# Fitting a nanobody to a Xenorhabdus DUF2591 protein

Loops that mix greasy side chains, charges and exposed backbone pose a chemical problem: a binder must cover the nonpolar parts without stranding polar groups that were content in water. Our target, a DUF2591 domain-containing protein from Xenorhabdus, offers such a site, flanked by helices. Every structure and binding effect described here is inferred by computation, not observed.

Target sequence: MKLKTSELTGQALDWAVAKSIGLPAIVTPFGNLIIKGMEDYTPSTDWAQCGQLIDTYLIELNNHVTSENEVEHWATCMDEYIYGSTALEAACRIVVHVKLGDEIEIPDELVEGV

Starting nanobody: DVQLVESGGGLVQAGGSLGLSCAASGTIPSNSAMGWYRQAPGKQREMVATSFPLGLISYADSAKGRFTISRDNAKNTVYLQMNSLKPEDTAVYYCNYYYAVNPYGEEEYWGQGTQVTVSS

This is the structural model for those sequences.
Amino acid sequence: MKLKTSELTGQALDWAVAKSIGLPAIVTPFGNLIIKGMEDYTPSTDWAQCGQLIDTYLIELNNHVTSENEVEHWATCMDEYIYGSTALEAACRIVVHVKLGDEIEIPDELVEGV
Amino acid sequence: DVQLVESGGGLVQAGGSLGLSCAASGTIPSNSAMGWYRQAPGKQREMVATSFPLGLISYADSAKGRFTISRDNAKNTVYLQMNSLKPEDTAVYYCNYYYAVNPYGEEEYWGQGTQVTVSS
Repeated sequence: MKLKTSELTGQALDWAVAKSIGLPAIVTPFGNLIIKGMEDYTPSTDWAQCGQLIDTYLIELNNHVTSENEVEHWATCMDEYIYGSTALEAACRIVVHVKLGDEIEIPDELVEGV
Repeated sequence: DVQLVESGGGLVQAGGSLGLSCAASGTIPSNSAMGWYRQAPGKQREMVATSFPLGLISYADSAKGRFTISRDNAKNTVYLQMNSLKPEDTAVYYCNYYYAVNPYGEEEYWGQGTQVTVSS
């Protein structure tokens, strides 16, 4: 299923990050992401795992409180930017964006209702 | 196609040390994963240590603190230094190579294995 990088969340985003950096990603028939030879890989929700990406790609994390009192998050890398609902989501999305582009083919098992 | 040749296996007494190496044929991209798996008689093959892209490394719990994986990309070689060996480390050790052909393809190869025997 082809999705916009700016819309990736959850395991689909984690999978896309894994593919971006060359990890041996496996998707089970039950829709679980496994990295061969590694424990769980969830950089979209794990600061330690995402921190390695931030350090490697020199990612800038930014935020702004809107007039509706909500927080906008975005990440920048190589003069590109992308929004996310959290700082980690933004950071993961910018890695996928600069490595794989604005659209990516996601395994149907990782996308709800597909 | 990539061929993997393991070396360094053998017989060692408990408490001893052994170094394994795995040389890959041809050029190995720096963003490939290379690592070591082992299989003891009657058991499933298990991961021992893997060197991933971006300098990420994973060890099995049984290997932590005793084994060290390292990689020389210029030589297309991955190493496993095994210290404080125990009889339960006795197994055939396999080299594994994985490369993602971004983003939709992948290559995986296994070596033929090298026997490590730890005598009590």

Numbering runs sequentially along each chain, not by an antibody scheme. Substitutions are always in the nanobody, and each variant is built on and compared with the reference, the best design so far.

## 1. What does N31L+F52W+L56Q do?

N31L+F52W+L56Q comes out far behind in the prediction. In the reference, N31 in CDR1 grazes the target, while in CDR2, F52 lies against target L23, P24, G37 and M38, and L56 meets target M38 and Q52. The variant has no reliable pose, and the blame cannot be divided.

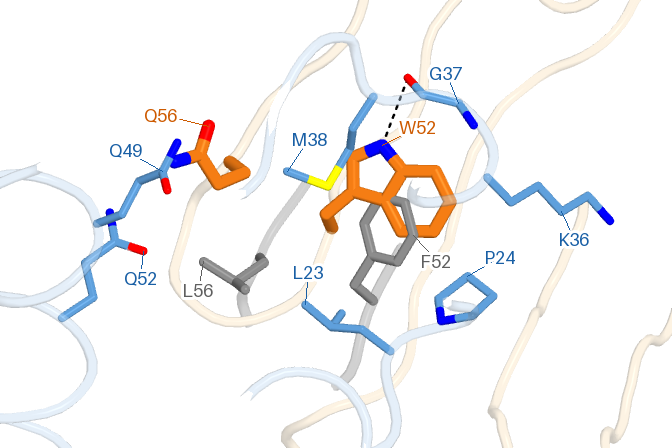
F52W and L56Q near target L23, P24, M38 and Q52, with old side chains gray, new ones orange and target residues blue. The close-ups each come from a single predicted structure, whose polar contacts are dashed; the text counts only contacts that most of the models share.

## 2. Can F52I+L56I serve in CDR2?

The prediction puts F52I+L56I behind. Both positions stay hydrophobic, but branched side chains replace a flat ring and a leucine. No dependable pose emerges, so shape may matter as well as greasiness.

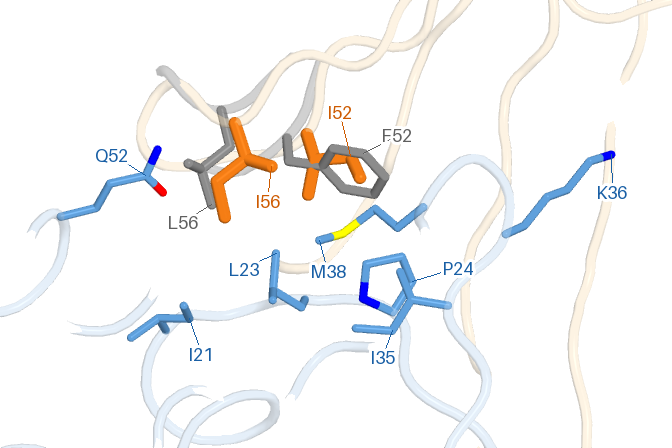
F52I and L56I beside target L23, P24, M38 and Q52.

## 3. How does N31T+L56Q fare?

N31T+L56Q falls far behind, with no trustworthy predicted pose even though F52 is retained. It shares L56Q with the first variant, so a polar amide may be a poor neighbour for target M38, although neither variant isolates it.

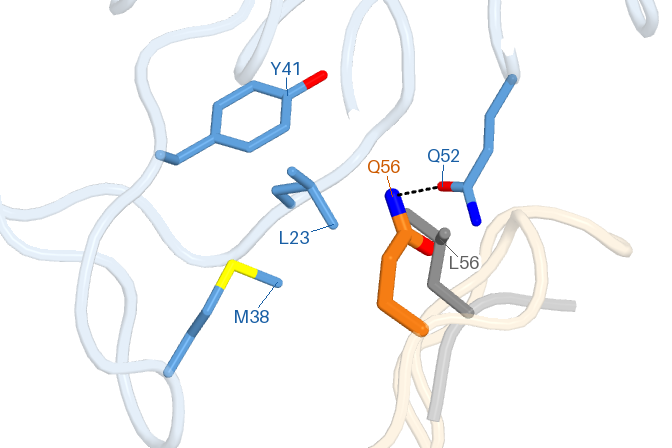
L56Q with target L23, M38, Y41 and Q52.

## 4. What happens with F52N?

F52N lands far behind in the prediction, without a settled pose. Asparagine is small and polar, and probably cannot cover target L23, P24 and M38 as the ring does.

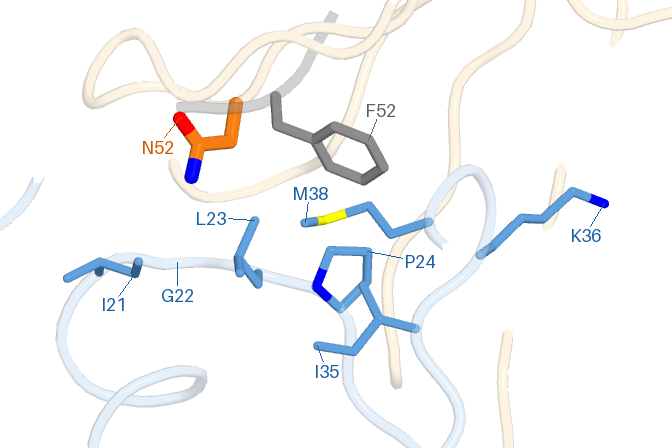
F52N among target L23, P24, I35 and M38.

## 5. Does A100N change anything?

A100N comes out about level in the prediction. This CDR3 position keeps its contact with target G22 and adds a hydrogen bond to target K19. That bond may only repay the cost of shedding water, and the reference stays.

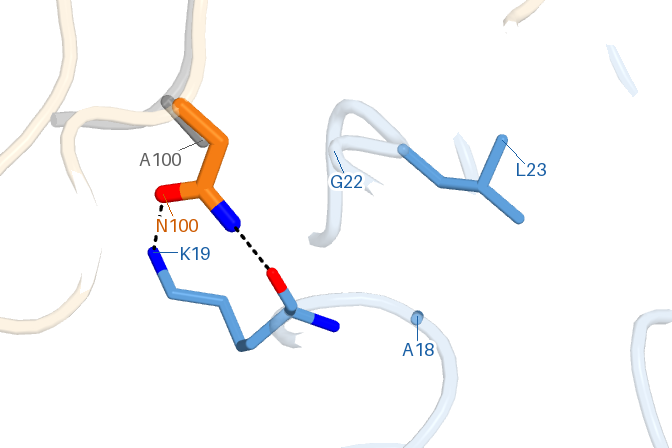
A100N next to target K19 and G22.

## 6. Where does F52E+L56I land?

F52E+L56I is predicted to trail far behind and has no convincing pose. It differs from variant 2 only at position 52, suggesting that a charge suits this largely nonpolar patch even less than isoleucine does.

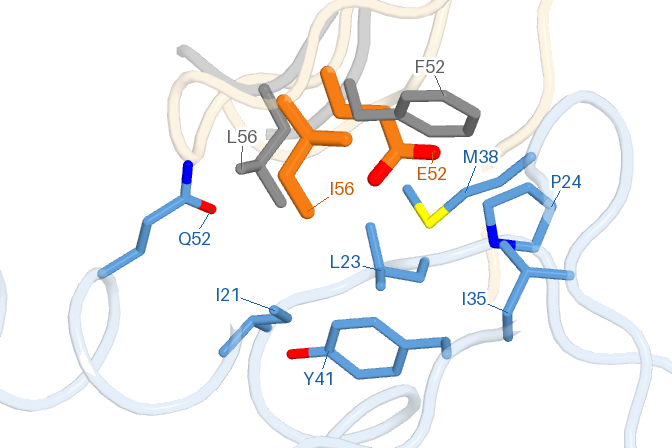
F52E and L56I laid onto the earlier design's pose, near target L23, P24, M38 and Q52.

## 7. What about F52I alone?

F52I also comes out behind in the prediction, its pose uncertain. Swapping the ring for isoleucine is thus enough for a setback like that of variant 2, without any contribution from L56I.

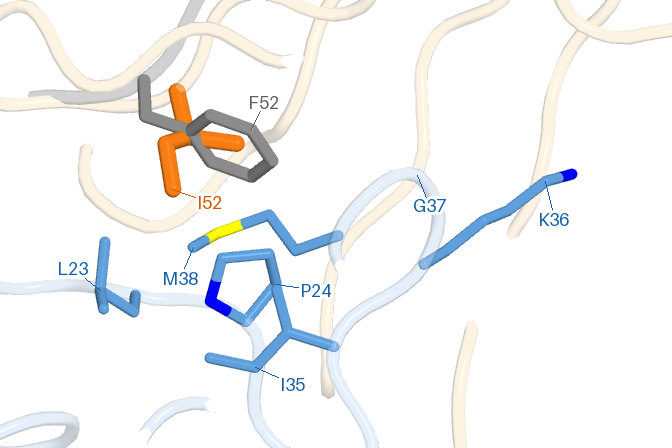
F52I facing target L23, P24, G37 and M38.

## 8. Does Y99F matter?

Y99F comes out far ahead in the prediction and becomes the reference. In CDR3, Y99 has no steady target contact, and F99 only brushes target P24, but the whole pose shifts. Nanobody N31 now rests on target G22, F52 on target I35, and Y98 on target K36. Nanobody P53, A100 and P103 leave target I21, G22 and L100, respectively.

Removing the hydroxyl may let CDR3 settle differently, since the new side chain's own contacts do not explain the gain.

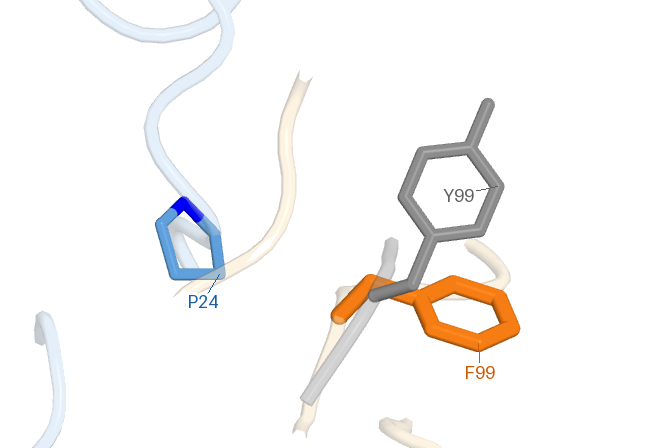
Y99F near target P24, with the old binder laid onto the new pose.

## 9. How does CDR3 take Y98R+Y104F+E106L?

Y98R+Y104F+E106L drops far behind in the prediction. R98 keeps a hydrogen bond to the backbone of target K36, but loses target P24 and brings a positive charge near that lysine. F104 touches target V27 and E109 but cannot make tyrosine's hydrogen bond to E109. L106 adds contact with target P24 and I26, which evidently does not rescue the combination.

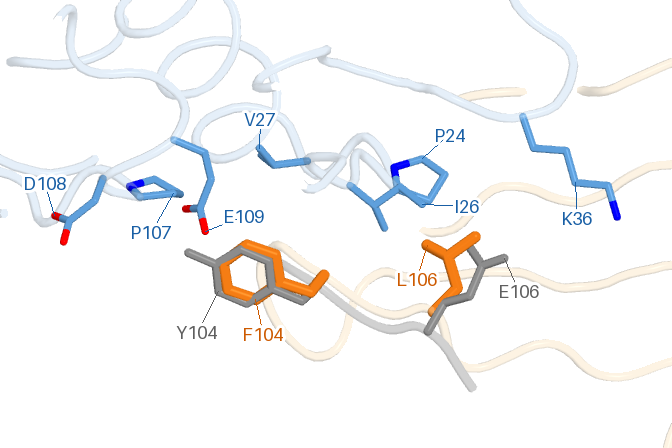
Y104F and E106L with target P24, I26, V27 and E109.

## 10. What does shortening a side chain with E106D do?

With E106D, the prediction falls far behind. Nanobody E106 only skims target I26 and K36, and D106 skims target K19 and A25 in a shifted pose. Nanobody N31 and P53 lose target G22, L56 loses target L23, and Y104 returns to its starting partner, target E105. The charge is unchanged, so glutamate's length may help maintain the reference pose.

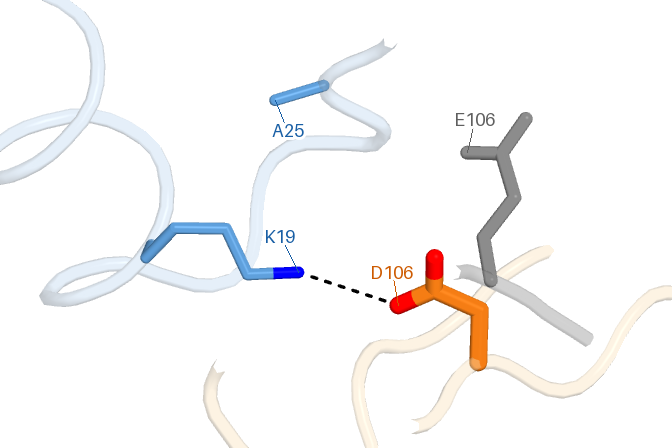
E106D near target K19 and A25, with the old binder laid onto the new pose.

## 11. What does a hydroxyl from F52Y do?

F52Y finishes roughly even in the prediction and is not kept. The ring stays on target L23, I35 and M38, loses P24, and now hydrogen-bonds to the target backbone at K36, G37 and M38. Those bonds may just offset the lost packing and the cost of burying a hydroxyl.

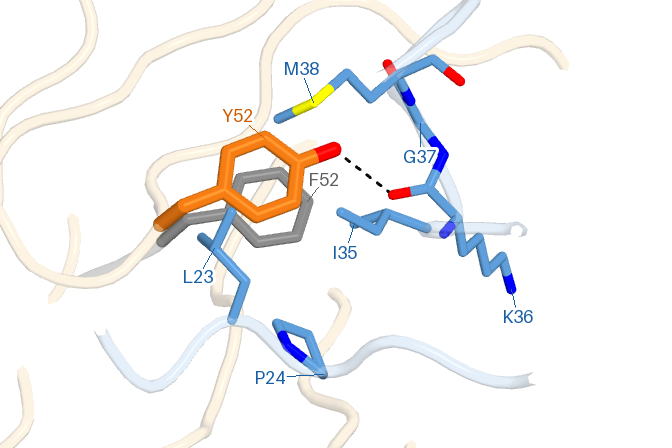
F52Y with target L23, I35, K36, G37 and M38.

## 12. How does Y104N compare?

Y104N ends far behind in the prediction, with no reliable pose. In the reference, Y104 both leans on target E109 and hydrogen-bonds to it. Asparagine can form hydrogen bonds too, but probably lacks the reach and surface to do both jobs.

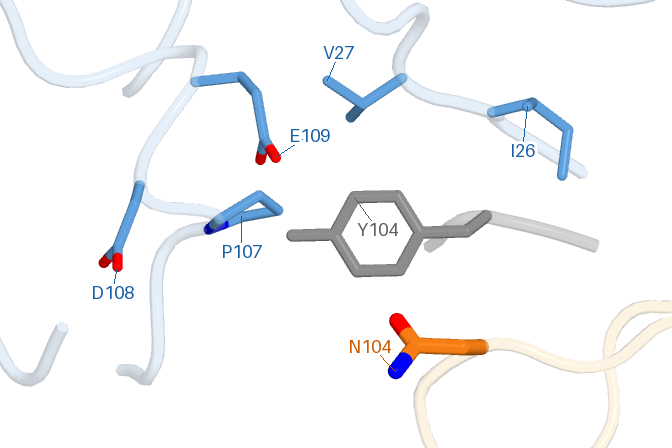
Y104N laid onto the earlier design's pose, near target V27 and E109.

## 13. What follows from L56Y+Y98T+A100Y?

The prediction leaves L56Y+Y98T+A100Y far behind. Y56 spreads onto target M38, Y41 and Q49, hydrogen-bonding to Y41 and the Q49 backbone, while Y100 touches target P24 as alanine does. But T98 loses steady contact with the target, and nanobody Y104 no longer rests on target E109. These losses in CDR3 may outweigh the additions, though no single substitution can be blamed.

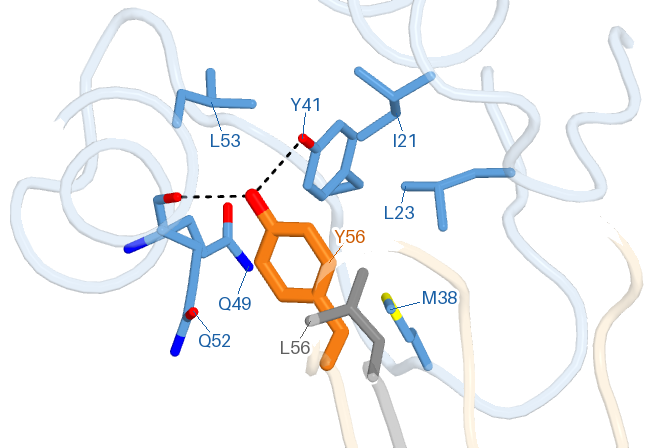
L56Y among target L23, M38, Y41, Q49 and Q52.

## 14. What is the effect of Y98S+N102V?

Y98S+N102V sits far behind in the prediction, with no dependable pose. Serine gives up the ring that covers target P24 and K36, whereas N102 only grazes target A25 and I26. Position 98 is the more obvious suspect, but valine at 102 could also disturb the loop.

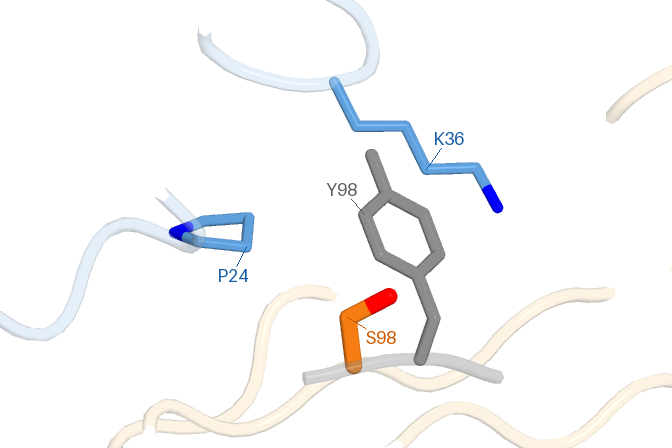
Y98S beside target P24 and K36.

## 15. What does Y104G do to the loop?

Y104G comes out far behind in the prediction, again without a settled pose. Glycine removes the side chain that engages target E109 and probably loosens CDR3. Together with Y104N, this suggests that the tyrosine is an anchor.

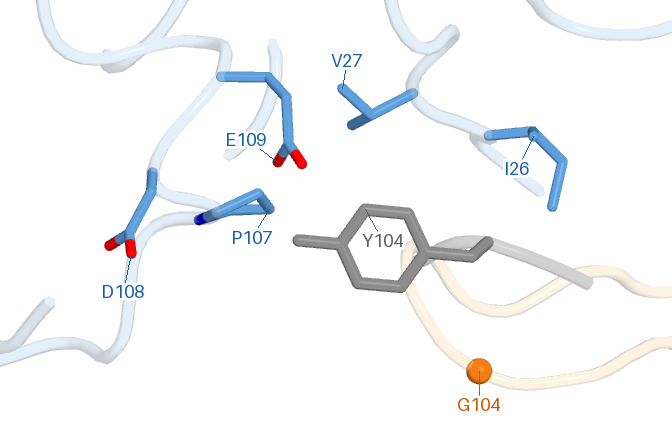
Y104G laid onto the earlier design's pose, near target V27 and E109.

## 16. How do F52Y+Y98V+P103D work together?

F52Y+Y98V+P103D moves ahead in the prediction, and all three carry into the new reference. Y52 repeats its backbone hydrogen bonds. V98 loses target P24 and its hydrogen bond but stays against target K36, while nanobody A33 picks up P24 and framework W110 joins at K36. D103 preserves proline's contacts with target W15 and P107 and its backbone bond to target V27, adding a salt bridge to target K19.

That charge pairing is a plausible source of the gain, especially as F52Y alone is neutral, but it is never tested separately.

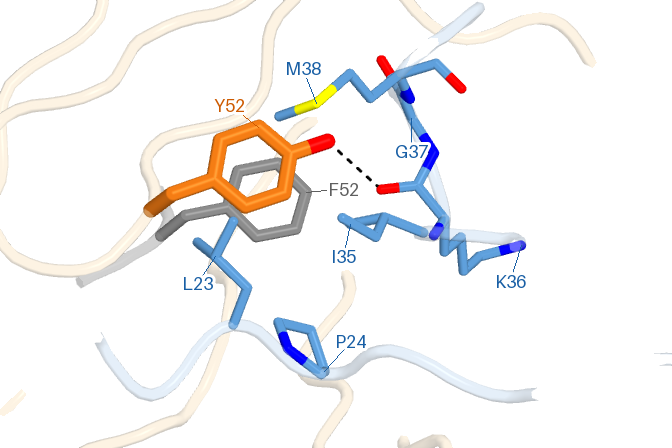
F52Y against target L23, I35, K36, G37 and M38.

## 17. Where does N31R+Y52W+G105A stand?

N31R+Y52W+G105A slips far behind in the prediction. R31 and A105 keep their predecessors' contacts with target G22 and I26. W52 still covers the nonpolar patch but loses the backbone hydrogen bonds. Nanobody Y37 also lets go of target K36, and M47 and S58 of target G37. The larger ring may push this loop away, though it is not the only change.

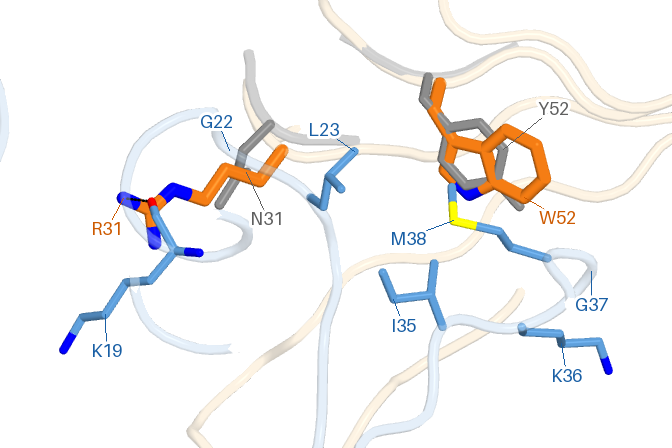
Y52W and N31R with target G22, L23, K36, G37 and M38.

## 18. What comes of L56I+G105E?

L56I+G105E comes out ahead in the prediction, and both are kept. I56 retains target Q52 but loses target L23, while nanobody E105 only skims target I26, as glycine does. These contacts do not explain the gain, and neither substitution can take sole credit.

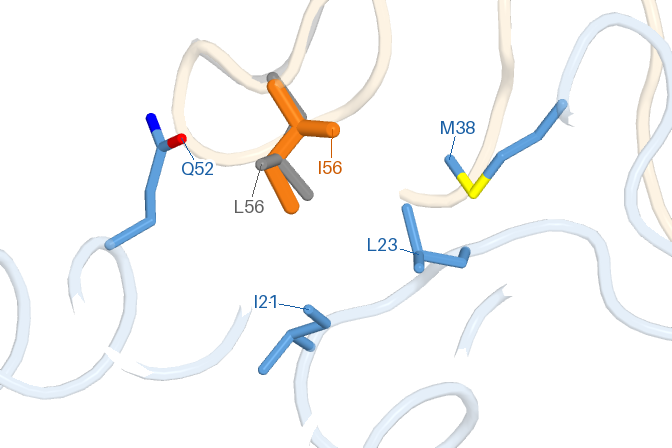
L56I near target L23, M38 and Q52.

## What does this target want?

The best design carries F52Y+L56I+Y98V+Y99F+P103D+G105E. It has a confidently modelled interface and is predicted to be far ahead of the start.

Final nanobody: DVQLVESGGGLVQAGGSLGLSCAASGTIPSNSAMGWYRQAPGKQREMVATSYPLGIISYADSAKGRFTISRDNAKNTVYLQMNSLKPEDTAVYYCNYVFAVNDYEEEEYWGQGTQVTVSS

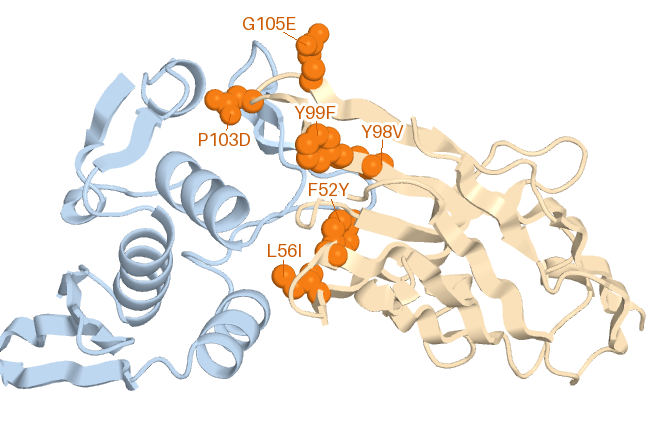
The final complex, with the target pale blue, the binder pale orange and side chains that differ from the start as orange spheres.

In CDR2, the predictions favor phenylalanine or tyrosine at 52, covering target L23, I35 and M38. Aliphatic hydrophobes sit alongside: L54 against target I21, T56 and Y57, and leucine or isoleucine at 56 against target Q52.

In CDR3, they favor phenylalanine at 99, tyrosine at 104 for target E109, and glutamate over aspartate at 106. Valine at 98 and acids at 103 and 105 have support only in combinations. The target's lysines find acidic partners, K19 in nanobody D103 and K36 in nanobody E108, with framework Y37 and W110 also resting on K36.

The predictions argue against isoleucine, asparagine or glutamate at 52, and against shrinking Y104. Tryptophan at 52, glutamine at 56, and arginine, serine or threonine at 98 look unpromising, though each is tried only with other substitutions. Extra hydrogen bonds alone bring no clear predicted gain, and holding the pose seems to matter more.